Researcher: The target is a nucleotidyltransferase domain-containing protein from Armatimonadota, possibly just one domain of it. What site does our 78-residue minibinder occupy?

Target: MVGGSFASSAWGMPRQTHDLDVAVLLTPERAGELFDAVKDNYMASLDEIRNTLRSAESFRAFQMIHFEETFKLDVFVLFDNEYTRASFERTLPYPMFDDLTVPFASPKDTVVTKLRWFDLGHRVSDKQWNDIVQVLEIQGEDLDEAYMTRWAEHFGVLELLREAQSQVVA

Starting binder: MTFRRFFRLVRRVIRIMREVVDPDGERGYLAVLNPQSLLEAAEDDDDDDDEEFAGLPDNVRSPREFVRYLLRFLSRRR

Here is the predicted structure of the unmutated complex.
């Protein structure tokens, strides 16, 4: 018997899925272009992407799952405002490849954005939660505590920040 | 999945996303939120002596060393 659940992939042997998480500003007009660029290699829904991008709801996210590799892209779509634009201006361009610079979110923006993503996603993702705790552990005293406190409070997720901090192994 | 394959998938998908979110190259409305996933891929890689890793800094010998370098880079830039 073969089941379709990810926990039972290969029926009795769950596969590790490697995730890349990104935050974007992306307009509905660009949905077709994105879909056309990925449709040969990724399971993606053009209608789902369009609906996500047109949504007025605070939680706007979609995923693209590679057909053959255990890889997926999780896309969190932010609303265009001054805070969001400032967060993108703080990205850290890293020349990860000879021909491509990869923009990494700053550590403080990673924490705040993932707290928001976790909360808006109804606080069910162990993966997102573990990512938050890991960033807090790895960055330690290098994190901008005042910034994270201010914006976690602003977005109504301060209690989540404190819980994640309490789970950091000293 | 090997770190090399993961790395190539990251390269390709980031290129696609940059083109879609910023076709003119002016605004950069894309940010990667989980550099730690690179570390997990590197720790699972059992094929670390077979092929040259394109795009790695010259002073980096392995996927794990690369990820440590990246995380230190990010720490210094708050």
């Amino acid at each position: 018997m073969v089941g379709g659940s990810f926990a039972s992939s290969a029926w009795g042997m769950p596969r590790q899925t490697h995730d890349l998480d990104v935050a974007v500003l992306l307009t509905p007009e660009r949905a077709g272009e994105l879909f056309d660029a990925v449709k040969d290699n990724y399971m993606a829904s053009l209608d789902e992407i369009r609906n996500t991008l047109r949504s007025a709801e605070s939680f706007r996210a979609f995923q693209m799952i590679h057909f053959e590799e255990t890889f997926k892209l999780d896309v969190f779509v932010l609303f265009d405002n001054e805070y969001t634009r400032a967060s993108f201006e703080r990205t850290l361009p890293y020349p990860m490849f000879d021909d491509l610079t990869v923009p990494f979110a700053s550590p403080k923006d990673t924490v705040v954005t993932k707290l928001r993503w976790f909360d808006l996603g109804h606080r069910v993702s162990d993966k997102q939660w573990n990512d938050i705790v890991q960033v807090l552990e790895i960055q330690g005293e290098d994190l901008d505590e005042a910034y994270m406190t201010r914006w976690a409070e602003h977005f109504g997720v301060l209690e989540l920040l404190r819980e994640a901090q309490s789970q950091v192994v000293a | 999945m090997t770190f090399r394959r993961f790395f190539r998938l990251v390269r390709r998908v980031i290129r696609i996303m940059r083109e879609v979110v910023d076709p003119d190259g002016e605004r950069g409305y894309l940010a990667v939120l989980n550099p730690q996933s690179l570390l997990e891929a590197a720790e699972d890689d059992d094929d670390d002596d077979d092929e040259e890793f394109a795009g790695l800094p010259d002073n980096v010998r392995s996927p794990r060393e690369f990820v440590r370098y990246l995380l230190r880079f990010l720490s210094r830039r708050r």

Modeller: A broad, largely hydrophobic surface. The binder's first helix lies against target L20, F71, L73 and F97, a short strand pairs with the target's strands, and the third helix covers target Y94 and F104. All the structures and binding effects we discuss are computed, not measured.

Researcher: What does R11N+R78L do to the starting design?

Modeller: It gives a predicted loss. Binder N11 hydrogen-bonds to the backbone of target F97, but arginine's salt bridge to target D99 disappears. At the binder's tip, L78 only grazes target L92, where R78 paired with target D142. Removing positive charges beside acidic partners probably costs something, though their shares can't be separated.

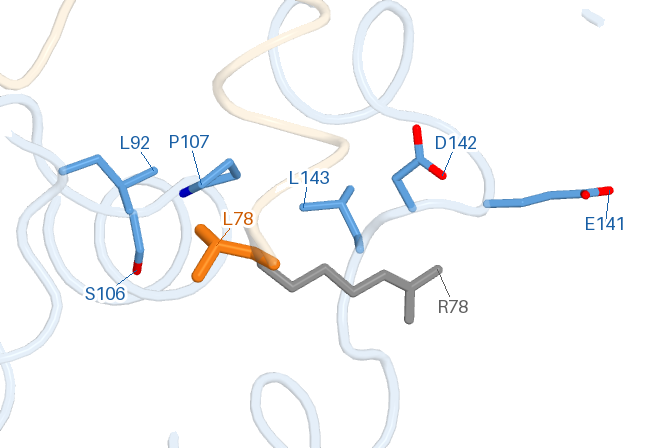
R78L near target L92, E141 and D142, with the old side chain gray, the new one orange and target residues blue. In every panel, a dashed line is a polar contact in that particular model; the discussion ignores those that don't recur across predictions.

Researcher: And E19R+L71R?

Modeller: The prediction is essentially unchanged, so the start remains the current lead. Binder position 19, in the first helix, bonds to target R30 through its backbone, which either residue can do. In the third helix, R71 gives up leucine's packing on target I138, a contact that appears dispensable here.

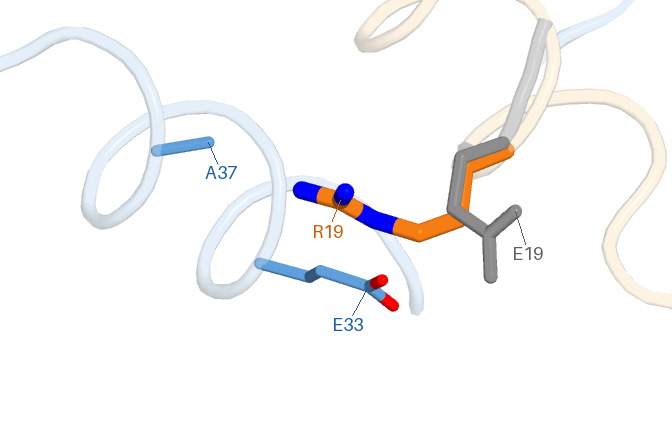
E19R beside target E33 and A37.

Researcher: How does R15E+I16R fare in the first helix?

Modeller: It is disfavored by the calculation. Binder E15 touches target L100 but loses the salt bridge to target D99, whose charge it now shares. R16 bonds to the backbone of target A37 but lacks isoleucine's packing on target V38. Charge reversal and poorer hydrophobic contact could each contribute.

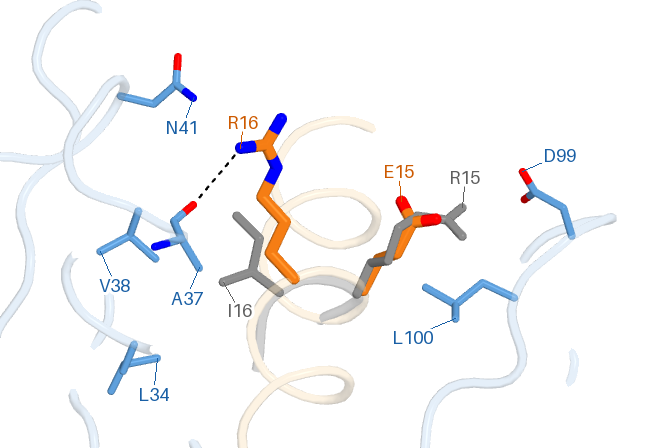
I16R and R15E with target A37, V38, D99 and L100.

Researcher: What about R5M+A31V?

Modeller: Neither gain nor loss is predicted. Binder M5 rests on target E69, as arginine did. In the strand, A31 paired with target A23, whereas V31 pairs with target P103 and A105, the usual partners of binder V32. That suggests the strand slips by a residue to accommodate the branched side chain.

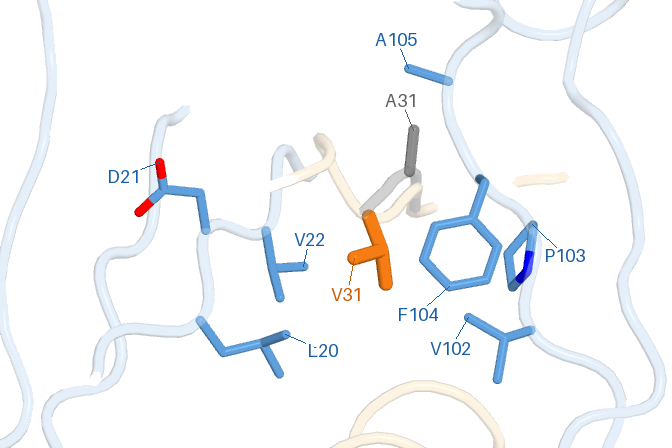
A31V among target V102, P103, F104 and A105.

Researcher: And L71K+F73G in the third helix?

Modeller: The calculation is indifferent to it. Binder K71 still lies against target I138, presumably using its hydrocarbon stem. G73 loses nearly all of phenylalanine's contact with target Y94, and the contacts don't explain why that goes unpenalized.

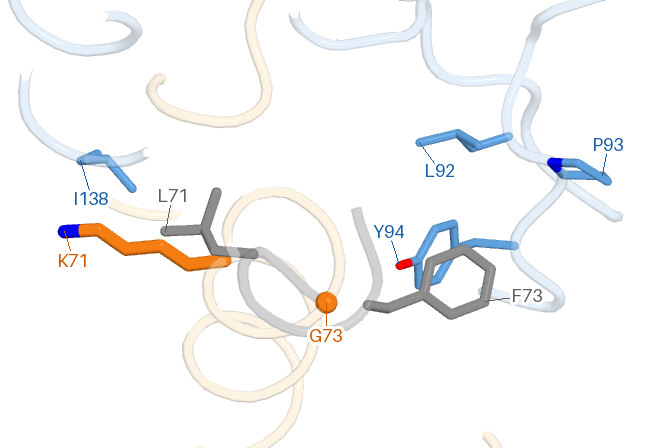
L71K and F73G with target L92, P93, Y94 and I138.

Researcher: Does M17V+Y29V change anything?

Modeller: Predicted binding stays about level. Binder V17 only brushes target L73, which the longer methionine packed against. In the loop before the strand, V29 sheds tyrosine's contacts with target F88 and R85 but keeps its backbone bond and packing with target L25, which may be what matters there.

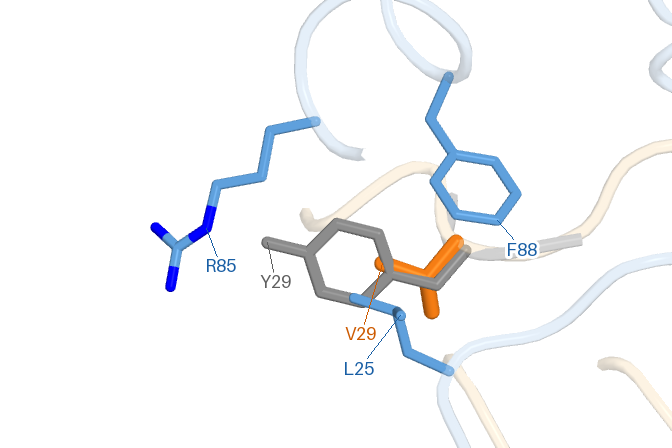
Y29V near target L25, R85 and F88.

Researcher: What happens with Y69R+L74W?

Modeller: It comes out about even in the calculation, leaving the start as the current lead. Binder R69 largely lets go of target Y94. W74 trades leucine's packing on target L92 and F104 for target P107, T110, V135 and Q139, plus a bond to the target's A105 backbone. The large ring finds room, but the variant earns no net benefit.

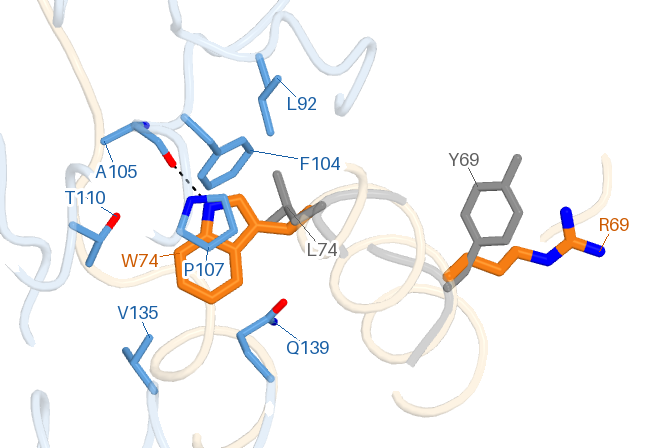
L74W and Y69R with target L92, F104, P107, V135 and Q139.

Researcher: And E40R+R78Q?

Modeller: This is a predicted gain, and it becomes the current lead with both mutations. Binder Q78 gives up the salt bridge to target D142, but its amide can both donate and accept hydrogen bonds. The residue bonds to target Q139 and the backbones of K108 and D142, and packs on target P107 and L143. In the second helix, E40 hardly reached the target and R40 has no stable partner. The contacts point toward Q78, although no variant isolates it.

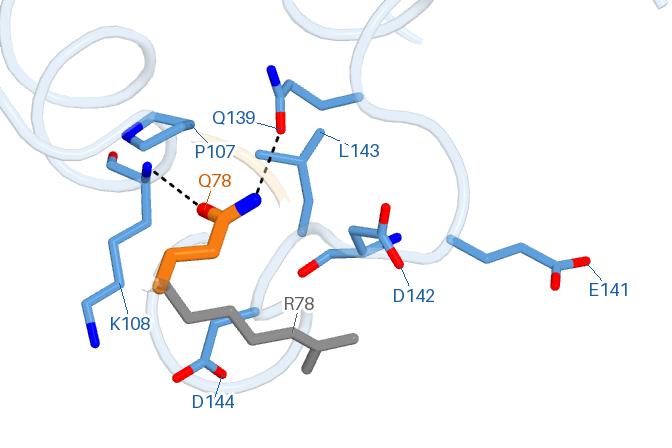
R78Q among target P107, K108, Q139, D142 and L143.

Researcher: On that background, what does V13W+R40L do?

Modeller: The calculation disfavors it. Binder V13 fits against target F71 and L73. Tryptophan keeps L73 but swaps F71 for target V38 and M64, while binder I14 loses target L20 and binder M17 loses target L73 and V75. The bulk may be displacing its neighbors. L40 scarcely meets the target, though losing that charge could also matter.

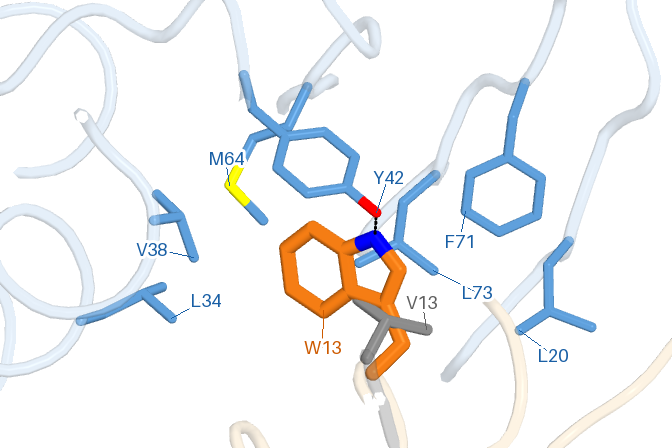
V13W among target V38, M64, F71 and L73.

Researcher: How about Y29R+N34Y, on either side of the strand?

Modeller: That pair is favored by the calculation, and both carry forward into the current lead. Binder N34 bonded to the backbones of target D19 and D21. Y34 instead packs on target P107, V135, I138 and Q139 and hydrogen-bonds to Q139, chemistry suited to a ring with a polar tip. Binder R29 keeps its hold on target L25 but replaces a hydrogen bond to target R85 with a nearby like charge. Y34 is the likelier contributor, but that is inference.

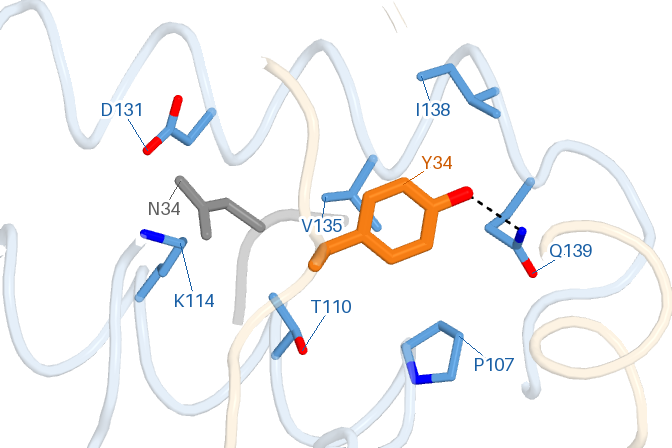
N34Y with target P107, V135, I138 and Q139.

Researcher: What comes of adding L33N+L74W?

Modeller: A large predicted loss. Binder N33 keeps the backbone pairing with target D21 but loses leucine's packing on target V22, A23 and T110. W74 again reaches target P107, V135 and Q139, and binder Y34 loses P107 and Q139. Tryptophan was tolerated before Y34 arrived, so the rings may now compete for one patch, although L33N could also be costly.

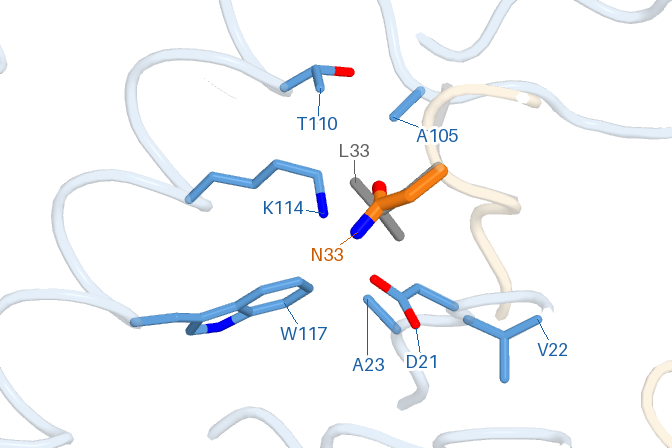
L33N near target D21, V22, A23, T110 and W117.

Researcher: And L30D+R77N?

Modeller: It is disfavored relative to the current lead. Binder L30 packs on target V22 and P103, whereas D30 leaves them and pairs with target L25. A carboxylate probably suits that nonpolar spot poorly. Binder position 77 makes little contact as either arginine or asparagine.

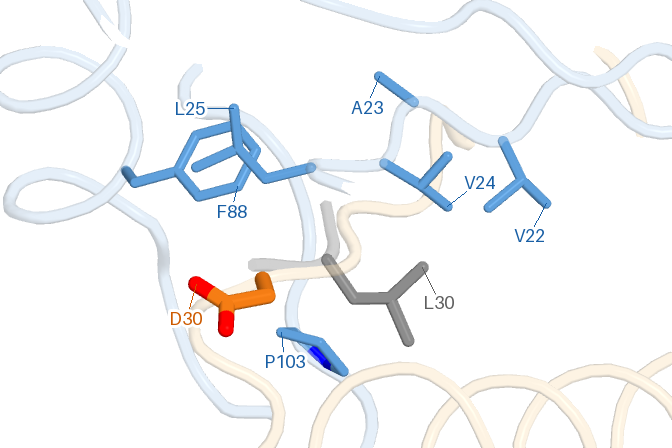
L30D near target V22, L25 and P103.

Researcher: What does the calculation make of L74Q+R77K?

Modeller: It disfavors that variant strongly. Binder Q74 keeps leucine's contact with target F104 and adds target L92 and P107, while binder Y34 loses target P107 and I138. K77 only skims target L92. A polar amide on a hydrophobic patch, together with a displaced Y34, is a plausible cause.

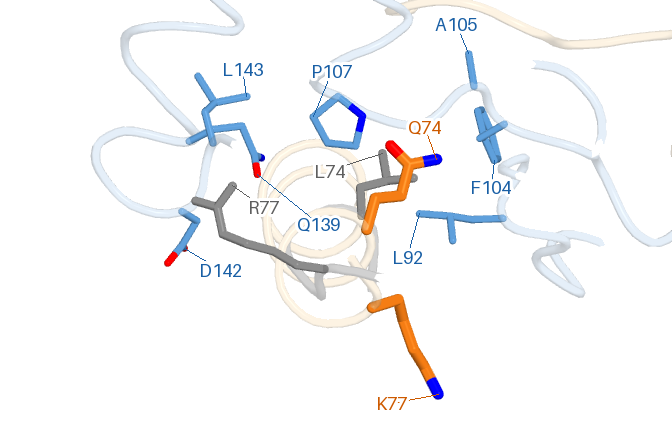
L74Q and R77K with target L92, F104 and P107.

Researcher: And F7V+V32Y?

Modeller: The result is a predicted loss. Binder V7 retains phenylalanine's partners, target M96 and F97. Binder V32 packs on target L20, V102 and F104 and pairs with the P103 and A105 backbones, but Y32 pairs with target A23 and lies against target F88 and T91. The ring may be too large for valine's place, shifting the strand.

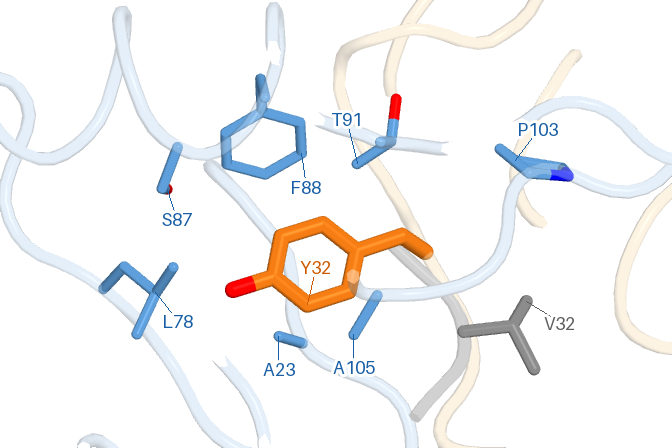
V32Y among target A23, F88, T91, P103 and A105.

Researcher: What about V21A+L74K?

Modeller: A large loss is predicted, so the current lead stands. At the end of the first helix, binder A21 retains only a trace of valine's packing on target V24 and L26. K74 loses target F104 and finds no lasting partner. Both mutations remove hydrophobic contact, and either could be responsible.

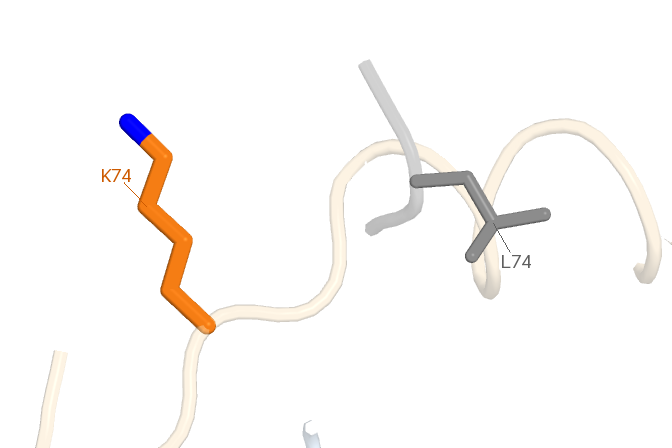
L74K with the old binder laid onto the new pose and no target residue near enough to draw.

Researcher: Which design is best overall?

Modeller: The one carrying Y29R+N34Y+E40R+R78Q. It is a predicted gain over the start, with a confidently modelled interface, although Q78's contacts don't persist in its model.

Final binder: MTFRRFFRLVRRVIRIMREVVDPDGERGRLAVLYPQSLLRAAEDDDDDDDEEFAGLPDNVRSPREFVRYLLRFLSRRQ

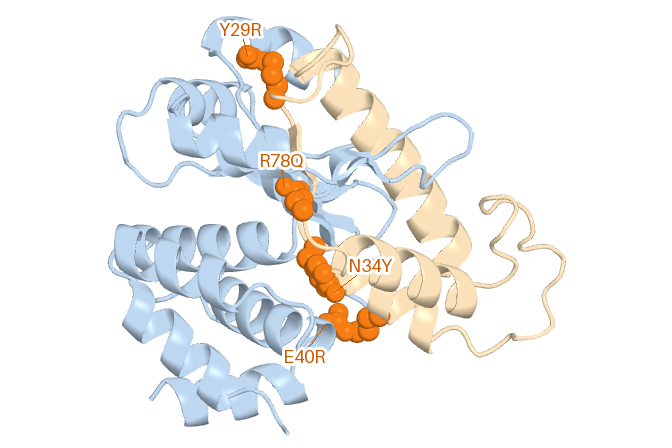
The final complex, with the target pale blue, the binder pale orange and side chains that differ from the start as orange spheres.

Researcher: So what does this target want from a binder?

Modeller: Every variant pairs mutations, so rules for single positions are inferences. The predictions favor a first helix with modest hydrophobic side chains at binder 13 and 21, and arginines at 11 and 15 facing target D99. They favor a strand paired along the backbone, with binder L30, V32 and the adjoining L33 supplying nonpolar packing. Tyrosine at binder 34 suits the patch around target P107 and Q139, leucine at 74 suits target F104, and glutamine belongs to the favored pair at 40 and 78.

Binder positions 5, 19, 29 and 71 appear more forgiving. The calculations argue against acids at binder 15 or 30, large rings at 13 or 32, and asparagine at 33. With Y34 present, every variant replacing binder L74, whether with a bulky, polar or charged residue, brings a large predicted loss.